The starting design is a nanobody that rests its three CDR loops against an HNH endonuclease, covering a proline-rich loop near the target's N-terminus and parts of the neighbouring helices.

Target sequence: MPFSPDSGTQVLSPPPKPSGCELCQRASPLTKHHLIPRTLHNKPRYQKRHSREERLTAIVWLCHPCHKHIHRLYSERELADRLASLEALMNDADIRAFVDWLATKPSGFKPKSPGRKRR

Starting nanobody: EVQLVESGGGLVQPGGSLTLSCAASGSSFSFISMAWYRQAPGKKRELVAEIFYRGILYYMDSVKGRFTISRDNAKNSVYLQMNSLRAEDTAVYYCAARPLRLLGGSGLHWGQGTLVTVSS

Predicted structure:
Amino acid sequence: MPFSPDSGTQVLSPPPKPSGCELCQRASPLTKHHLIPRTLHNKPRYQKRHSREERLTAIVWLCHPCHKHIHRLYSERELADRLASLEALMNDADIRAFVDWLATKPSGFKPKSPGRKRR
Amino acid sequence: EVQLVESGGGLVQPGGSLTLSCAASGSSFSFISMAWYRQAPGKKRELVAEIFYRGILYYMDSVKGRFTISRDNAKNSVYLQMNSLRAEDTAVYYCAARPLRLLGGSGLHWGQGTLVTVSS
């Protein structure tokens, strides 16, 4: 069997899918968010910083609303340069505000456009 | 470095009960969730139960109503109460913690595993 936890061996596959979104924790269908977005994997800057295996396996599992929202707020470069961990995503004030609000909603809830604030 | 230590596995008859424990030791920052996985011989490791830090719970279908996951945040510990055990529950059970920091080659933190054998 390919993995022994007591050896301290690096995990060579992506983290397994959790039962809920890693940001809002609702039980909802999940998609992969690459912490280094895939469009950047062939750029020399990111190849120097991260092995190919790391770039392919460093993911978090997000529900569609959370995944859509972080890309709405930030470019792929901003996500890769500044927000490339779950901790960084959760500590970002704008992401956290959305996530904390969404976490109060049922799993099937689909948020309206995030730009609607005066109505 | 975080280490997860499972205990409580053993041999039990069908219909019996066991309580698995998992304690996190070392530097312990917040985890998003803690979970129990299991792996039977010749099968892939599967998620059995998960508890998120906000208290949201998950159970795989085959264990619902029989297994209960709980957490003691003060002790950084998670428990799996297993009742009405069946032969198909025989597996190595692994405690896992999902960390806030993933890049740098880290995935889930895994315990060493504890064997549960359900046999007459």

All structures and effects on binding here are computed, not measured, and reflect a structure prediction model's judgement of the interface. Residues are numbered sequentially along each chain, not by an antibody scheme.

In CDR1, Ile32 lies against the target's helical Leu86 and Met90. CDR2 follows the target loop from Ser19 to Gln25, and its Arg54 reaches out to target Asp100. In CDR3, Arg98 and Arg101 form salt bridges with target Glu22 and Glu87, respectively. Each step makes one mutation in the running best, which at first is this design.

What happens when Tyr53 in the binder's CDR2 changes to Leu?

Prediction: The modelled interface improves, and Leu53 joins the running best. Tyrosine lies against target Gln25 and Met90, whereas leucine only grazes Gln25. Binder Leu100 also loses its packing against target Glu87, but binder Arg54 gains contact with target Ala103. The smaller side chain may let the adjacent arginine settle better.

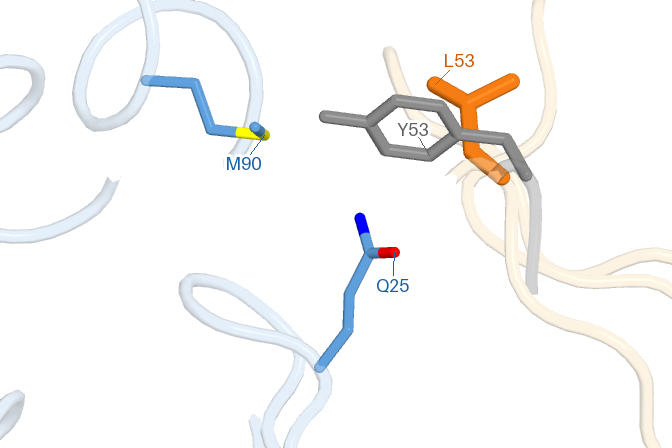
Tyr53 to Leu beside target Gln25 and Met90, with the old side chain gray, the new one orange and target residues blue. In every panel, a dashed line is a polar contact in that particular model; some don't hold up in repeat predictions, and the text doesn't count them.

And if its neighbour goes the same way, Arg54 to Leu?

Prediction: Predicted affinity falls, so Arg54 stays. Leucine keeps the backbone hydrogen bond and packing with target Gln25, but gives up the salt bridge to Asp100 and the contact with Ala103. Engaging that helix probably takes a long, positively charged side chain.

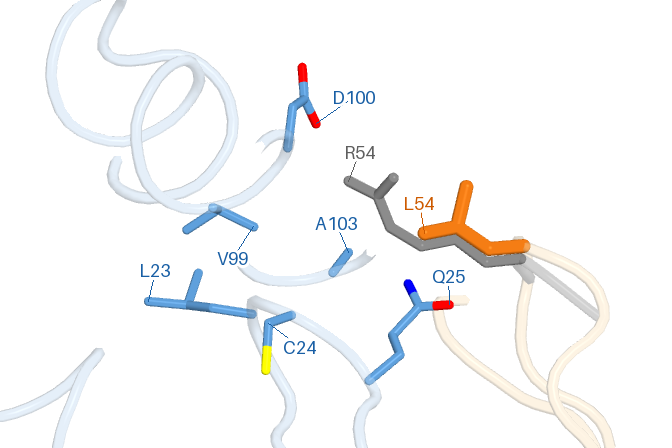
Arg54 to Leu, with target Gln25, Asp100 and Ala103 among the residues drawn.

What does shortening an acid in CDR2 do, as in Glu50 to Asp?

Prediction: The mutation is predicted to destabilize the complex greatly and is dropped. Glu50 hydrogen-bonds to the backbone and side chain of target Ser19, while the Asp variant cannot be placed reliably on the target. The charge is unchanged, which suggests that reach matters.

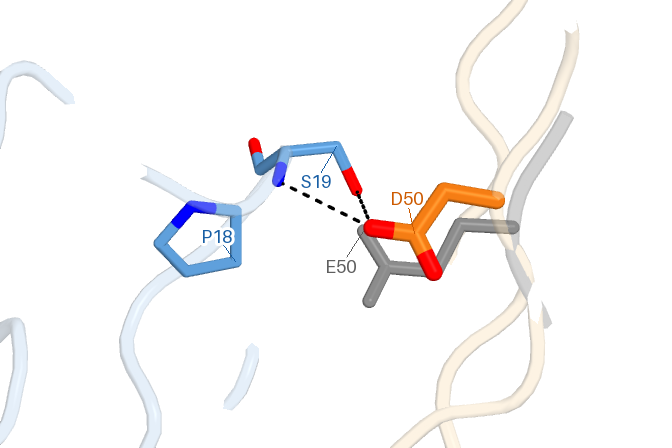
Glu50 to Asp near target Pro18 and Ser19.

In CDR3, how does Arg98 to Val fare?

Prediction: This is expected to be a much weaker binder, and Arg98 remains. Besides pairing with target Glu22, arginine lies against Pro18 and hydrogen-bonds to the backbone of Pro16. No dependable arrangement emerges with valine, which is presumably too short and nonpolar to take over these jobs.

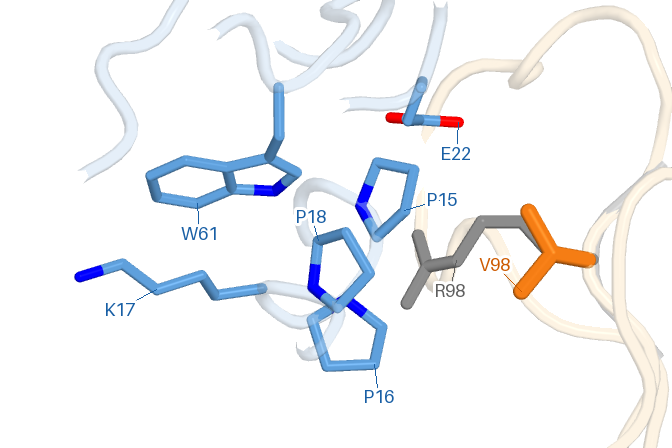
Arg98 to Val, overlaid on the earlier design's pose, with target residues including Pro16, Pro18 and Glu22.

What about another arginine in that loop, Arg101 to Tyr?

Prediction: The modelled interface deteriorates, leaving the running best unchanged. Tyrosine still rests against target Glu87, but the salt bridge is gone, as is a framework contact between binder Arg45 and target Pro5. A neutral ring seems a poorer partner for this acid than a positive charge.

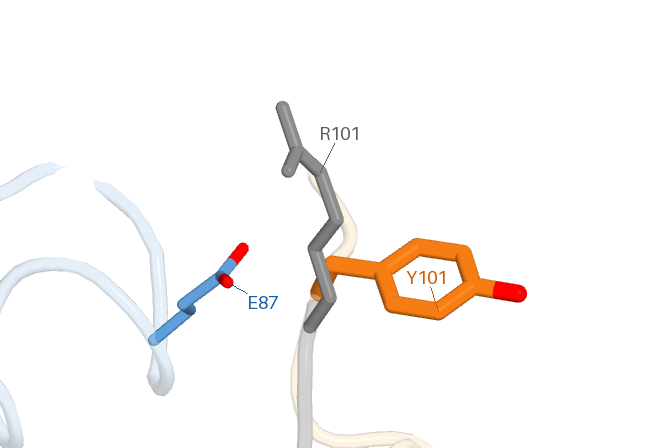
Arg101 to Tyr next to target Glu87.

Suppose the binder trades an acid for a hydrocarbon, Glu50 to Ile. What follows?

Prediction: Predicted affinity falls sharply, and Glu50 is retained. The variant has no trustworthy placement. Isoleucine's side chain cannot accept the hydrogen bonds that glutamate takes from target Ser19, a likely reason for the loss.

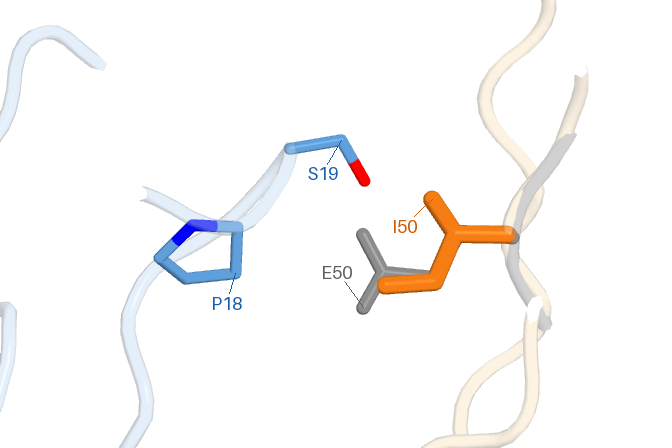
Ile replacing Glu50, superposed on the earlier design's pose beside target Pro18 and Ser19.

How does CDR1 respond to a charge, with Ile32 to Lys?

Prediction: The change is predicted to be very harmful and is set aside. In the running best, Ile32 nestles against target Gln25, Leu86 and Met90; with lysine, the binder's position becomes uncertain. Burying a charge against this largely nonpolar patch would probably be costly.

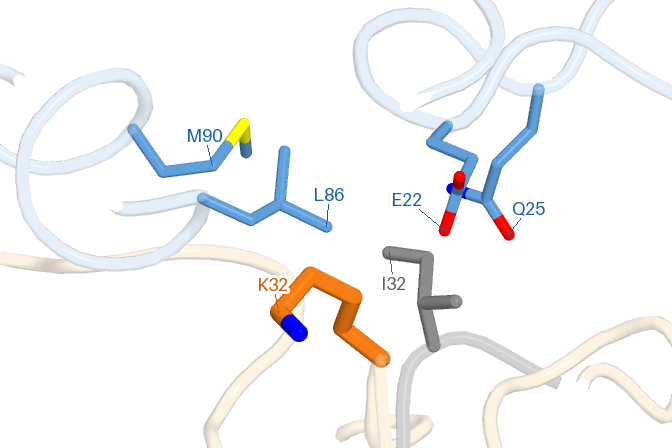
Ile32 to Lys amid target Glu22, Gln25, Leu86 and Met90.

What would an aromatic ring do in CDR2, with Arg54 to Phe?

Prediction: A weaker binder is expected, so the arginine stays. Like leucine, phenylalanine holds on to target Gln25 but loses Asp100 and Ala103. Elsewhere, binder Leu100 and Leu102 pick up target Glu87 and Leu35, respectively, while binder Arg45 leaves target Pro5. Both replacements of Arg54 remove its salt bridge, which points to that as the common cause.

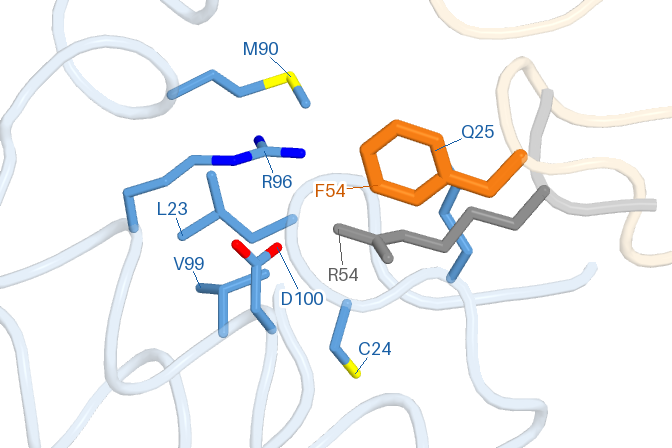
Arg54 to Phe, with nearby target residues including Gln25, Met90 and Asp100.

Further along CDR2, what comes of Tyr58 to Asn?

Prediction: This step is predicted to destabilize the complex and is not carried forward. Tyrosine leans on target Ser19, and asparagine keeps that contact while adding a hydrogen bond. Binder Arg98, however, moves its hydrogen bond from the backbone of target Pro16 to that of Ile59, and meets Pro15. Binder Leu100 gains packing against target Glu87, but binder Ile32 and Arg45 lose target Met90 and Pro5. The rearrangement may cost more than the new bond repays.

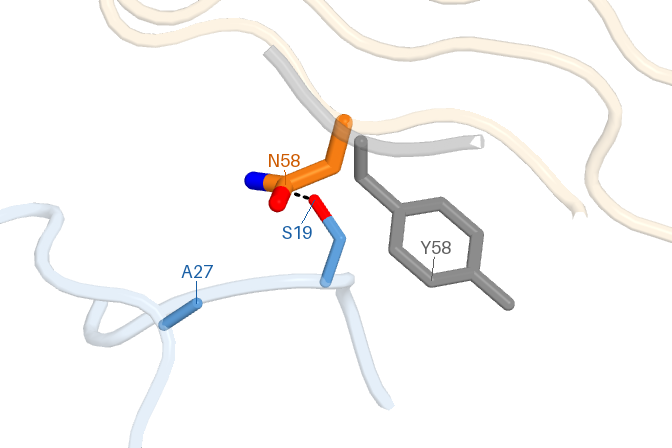
Tyr58 to Asn with target Ser19 and Ala27.

What if a ring returns to binder position 53, through Leu53 to Phe?

Prediction: Predicted affinity falls, and Leu53 keeps its place. Either side chain only brushes target Gln25, but with phenylalanine, binder Arg54 loses target Ala103 and binder Arg45 loses target Pro5. The Ala103 contact is also missing with Tyr53, so a ring here may hinder the arginine next door.

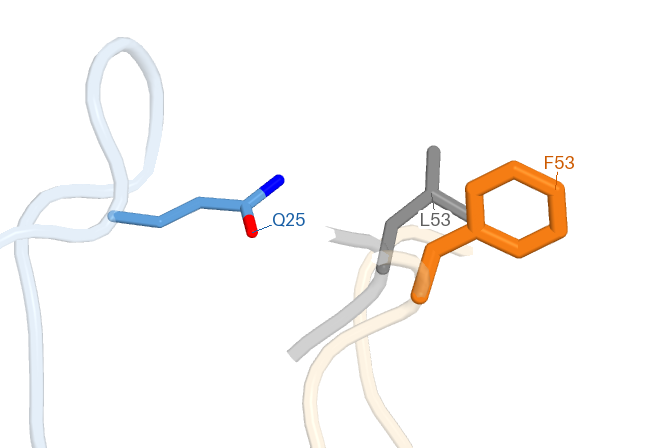
Leu53 to Phe alongside target Gln25.

How does a polar ring do in CDR1, with Ile32 to His?

Prediction: The modelled interface deteriorates severely, and the mutation is discarded. Isoleucine's fit against target Gln25, Leu86 and Met90 gives way to an uncertain complex. A flat, polar imidazole may match this patch in neither shape nor chemistry.

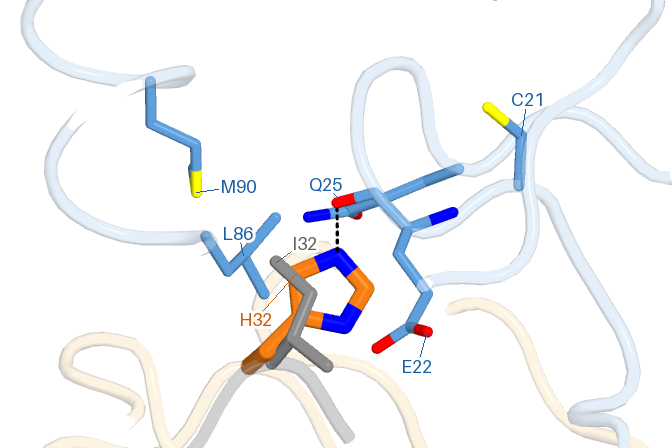
Ile32 to His among target Cys21, Glu22, Gln25, Leu86 and Met90.

And a nonpolar ring at the same place, Ile32 to Phe?

Prediction: A far weaker binder is expected, so Ile32 stays. The model finds no convincing way to seat this variant, although phenylalanine is hydrophobic like target Leu86 and Met90. Taken with lysine and histidine, this suggests that the site needs isoleucine's compact, branched shape.

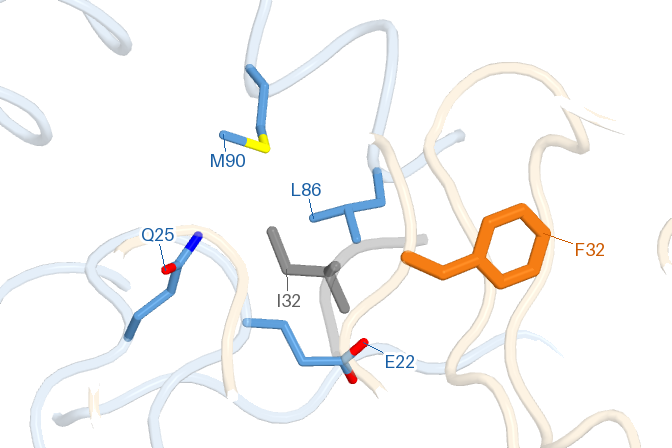
Ile32 to Phe, laid over the earlier design's pose, with target Glu22, Gln25, Leu86 and Met90.

What happens when CDR3 gains a side chain, with Gly105 to Arg?

Prediction: The mutation is predicted to be harmless but no real help, and the running best keeps glycine. Gly105 only skims target Glu54, Thr57 and Ala58, and arginine makes just a glancing contact with target Gln10. Neither appears to contribute much.

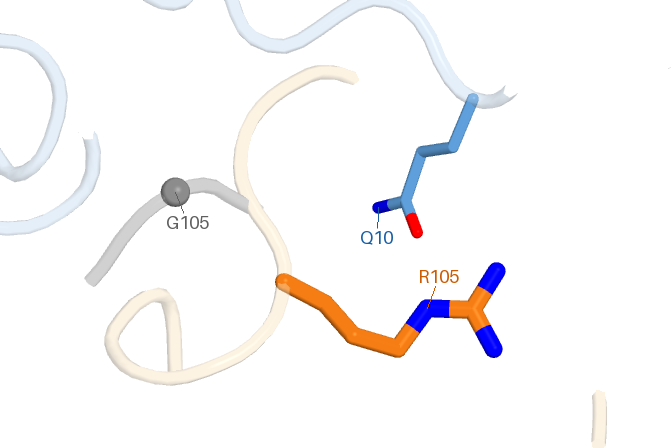
Gly105 to Arg near target Gln10, with the old binder superposed on the new pose.

What is the effect of adding a hydroxyl in CDR2, Phe52 to Tyr?

Prediction: Predicted affinity falls steeply, and Phe52 remains. Its ring lies along target Ser19, Gly20 and Gln25, whereas the tyrosine variant cannot be positioned with confidence. Glycine lets a ring come close to the backbone, perhaps leaving no room or bonding partner for a hydroxyl.

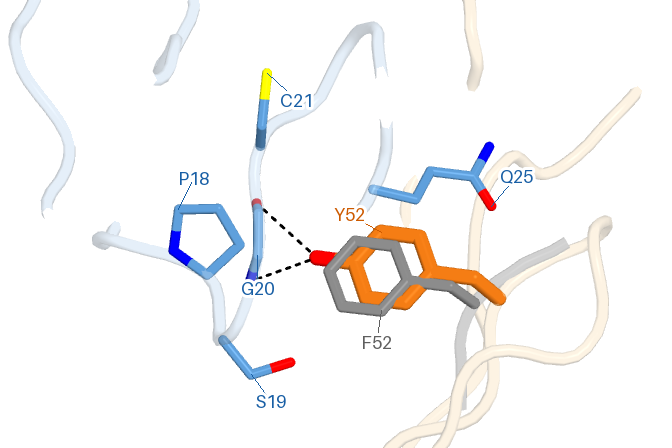
Phe52 to Tyr by target Pro18, Ser19, Gly20, Cys21 and Gln25.

What does reversing a binder charge do, as in Glu50 to Lys?

Prediction: The reversal is predicted to be highly harmful and is not kept. Lysine donates hydrogen bonds where glutamate accepts them from target Ser19, and no reliable complex results. Together with Asp and Ile, it implies a need for an acceptor at just the right distance.

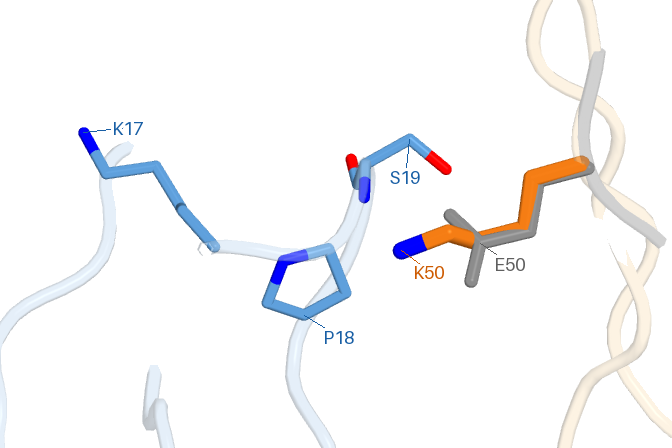
Glu50 to Lys, placed on the earlier design's pose, with target Lys17, Pro18 and Ser19.

How does CDR2 take a small amide, with Ile56 to Asn?

Prediction: This step is predicted to stabilize the complex, and Asn56 joins Leu53 in the running best. Isoleucine simply rests against target Gln25. Asparagine preserves that contact and hydrogen-bonds to the Gln25 backbone, while the backbone of binder Leu53 gains its own hydrogen bond to Gln25. Satisfying these polar groups plausibly explains the gain.

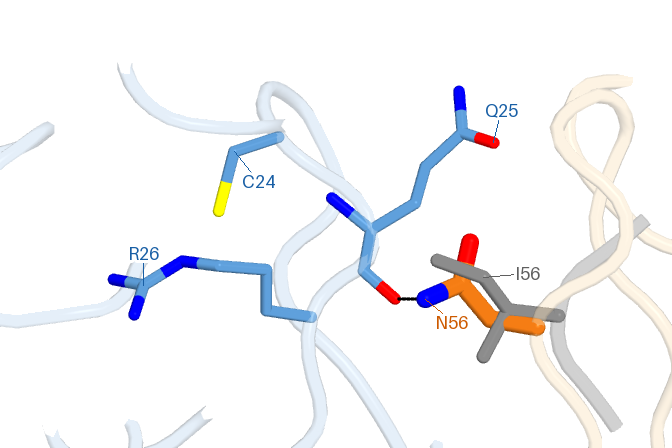
Ile56 to Asn beside target Cys24, Gln25 and Arg26.

What comes of a larger hydrophobic side chain in CDR3, Leu102 to Phe?

Prediction: Predicted affinity rises, and Phe102 enters the running best. Leucine scarcely reaches target Leu35 and Ile59, whereas phenylalanine settles against target Glu53, Glu54 and Ala58. Even glutamates offer nonpolar surface along their carbon stems, and the broad ring probably covers surface that leucine leaves unused.

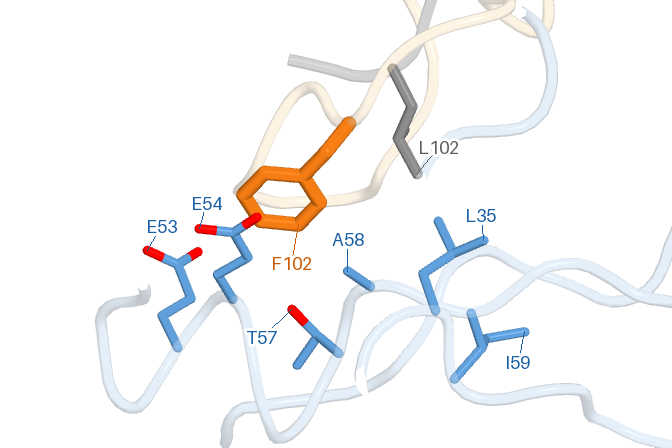
Leu102 to Phe with target Leu35, Glu53, Glu54, Thr57, Ala58 and Ile59.

The best design overall combines Tyr53 to Leu, Ile56 to Asn and Leu102 to Phe. Its interface is modelled with confidence, and it is expected to be a much stronger binder than the starting design.

Final nanobody: EVQLVESGGGLVQPGGSLTLSCAASGSSFSFISMAWYRQAPGKKRELVAEIFLRGNLYYMDSVKGRFTISRDNAKNSVYLQMNSLRAEDTAVYYCAARPLRFLGGSGLHWGQGTLVTVSS

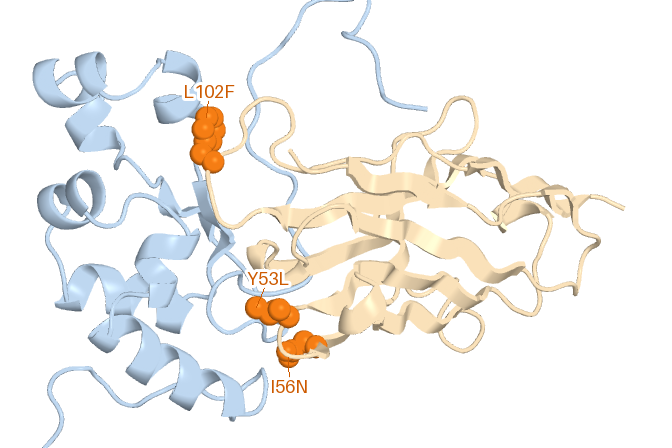
The whole final complex, with the target pale blue, the binder pale orange and the side chains that differ from the start as orange spheres.

So what does this target want from a binder? The predictions favor an interface carried by a compact, branched hydrophobic residue at 32 against target Leu86 and Met90, a glutamate at 50 that reaches target Ser19, a plain phenyl ring at 52 over target Gly20, and an arginine at 98 paired with target Glu22. Every replacement tried at these positions brings a large predicted loss.

Around that core, they favor arginines at 54 and 101 for target Asp100 and Glu87, tyrosine at 58, leucine at 53, a small amide at 56 for the backbone of target Gln25, and an aromatic ring at 102 against target Glu53, Glu54 and Ala58. They argue against removing the salt bridges, shortening or replacing the acid at 50, adding a hydroxyl at 52, putting a charge at 32, and placing rings at 32 or 53.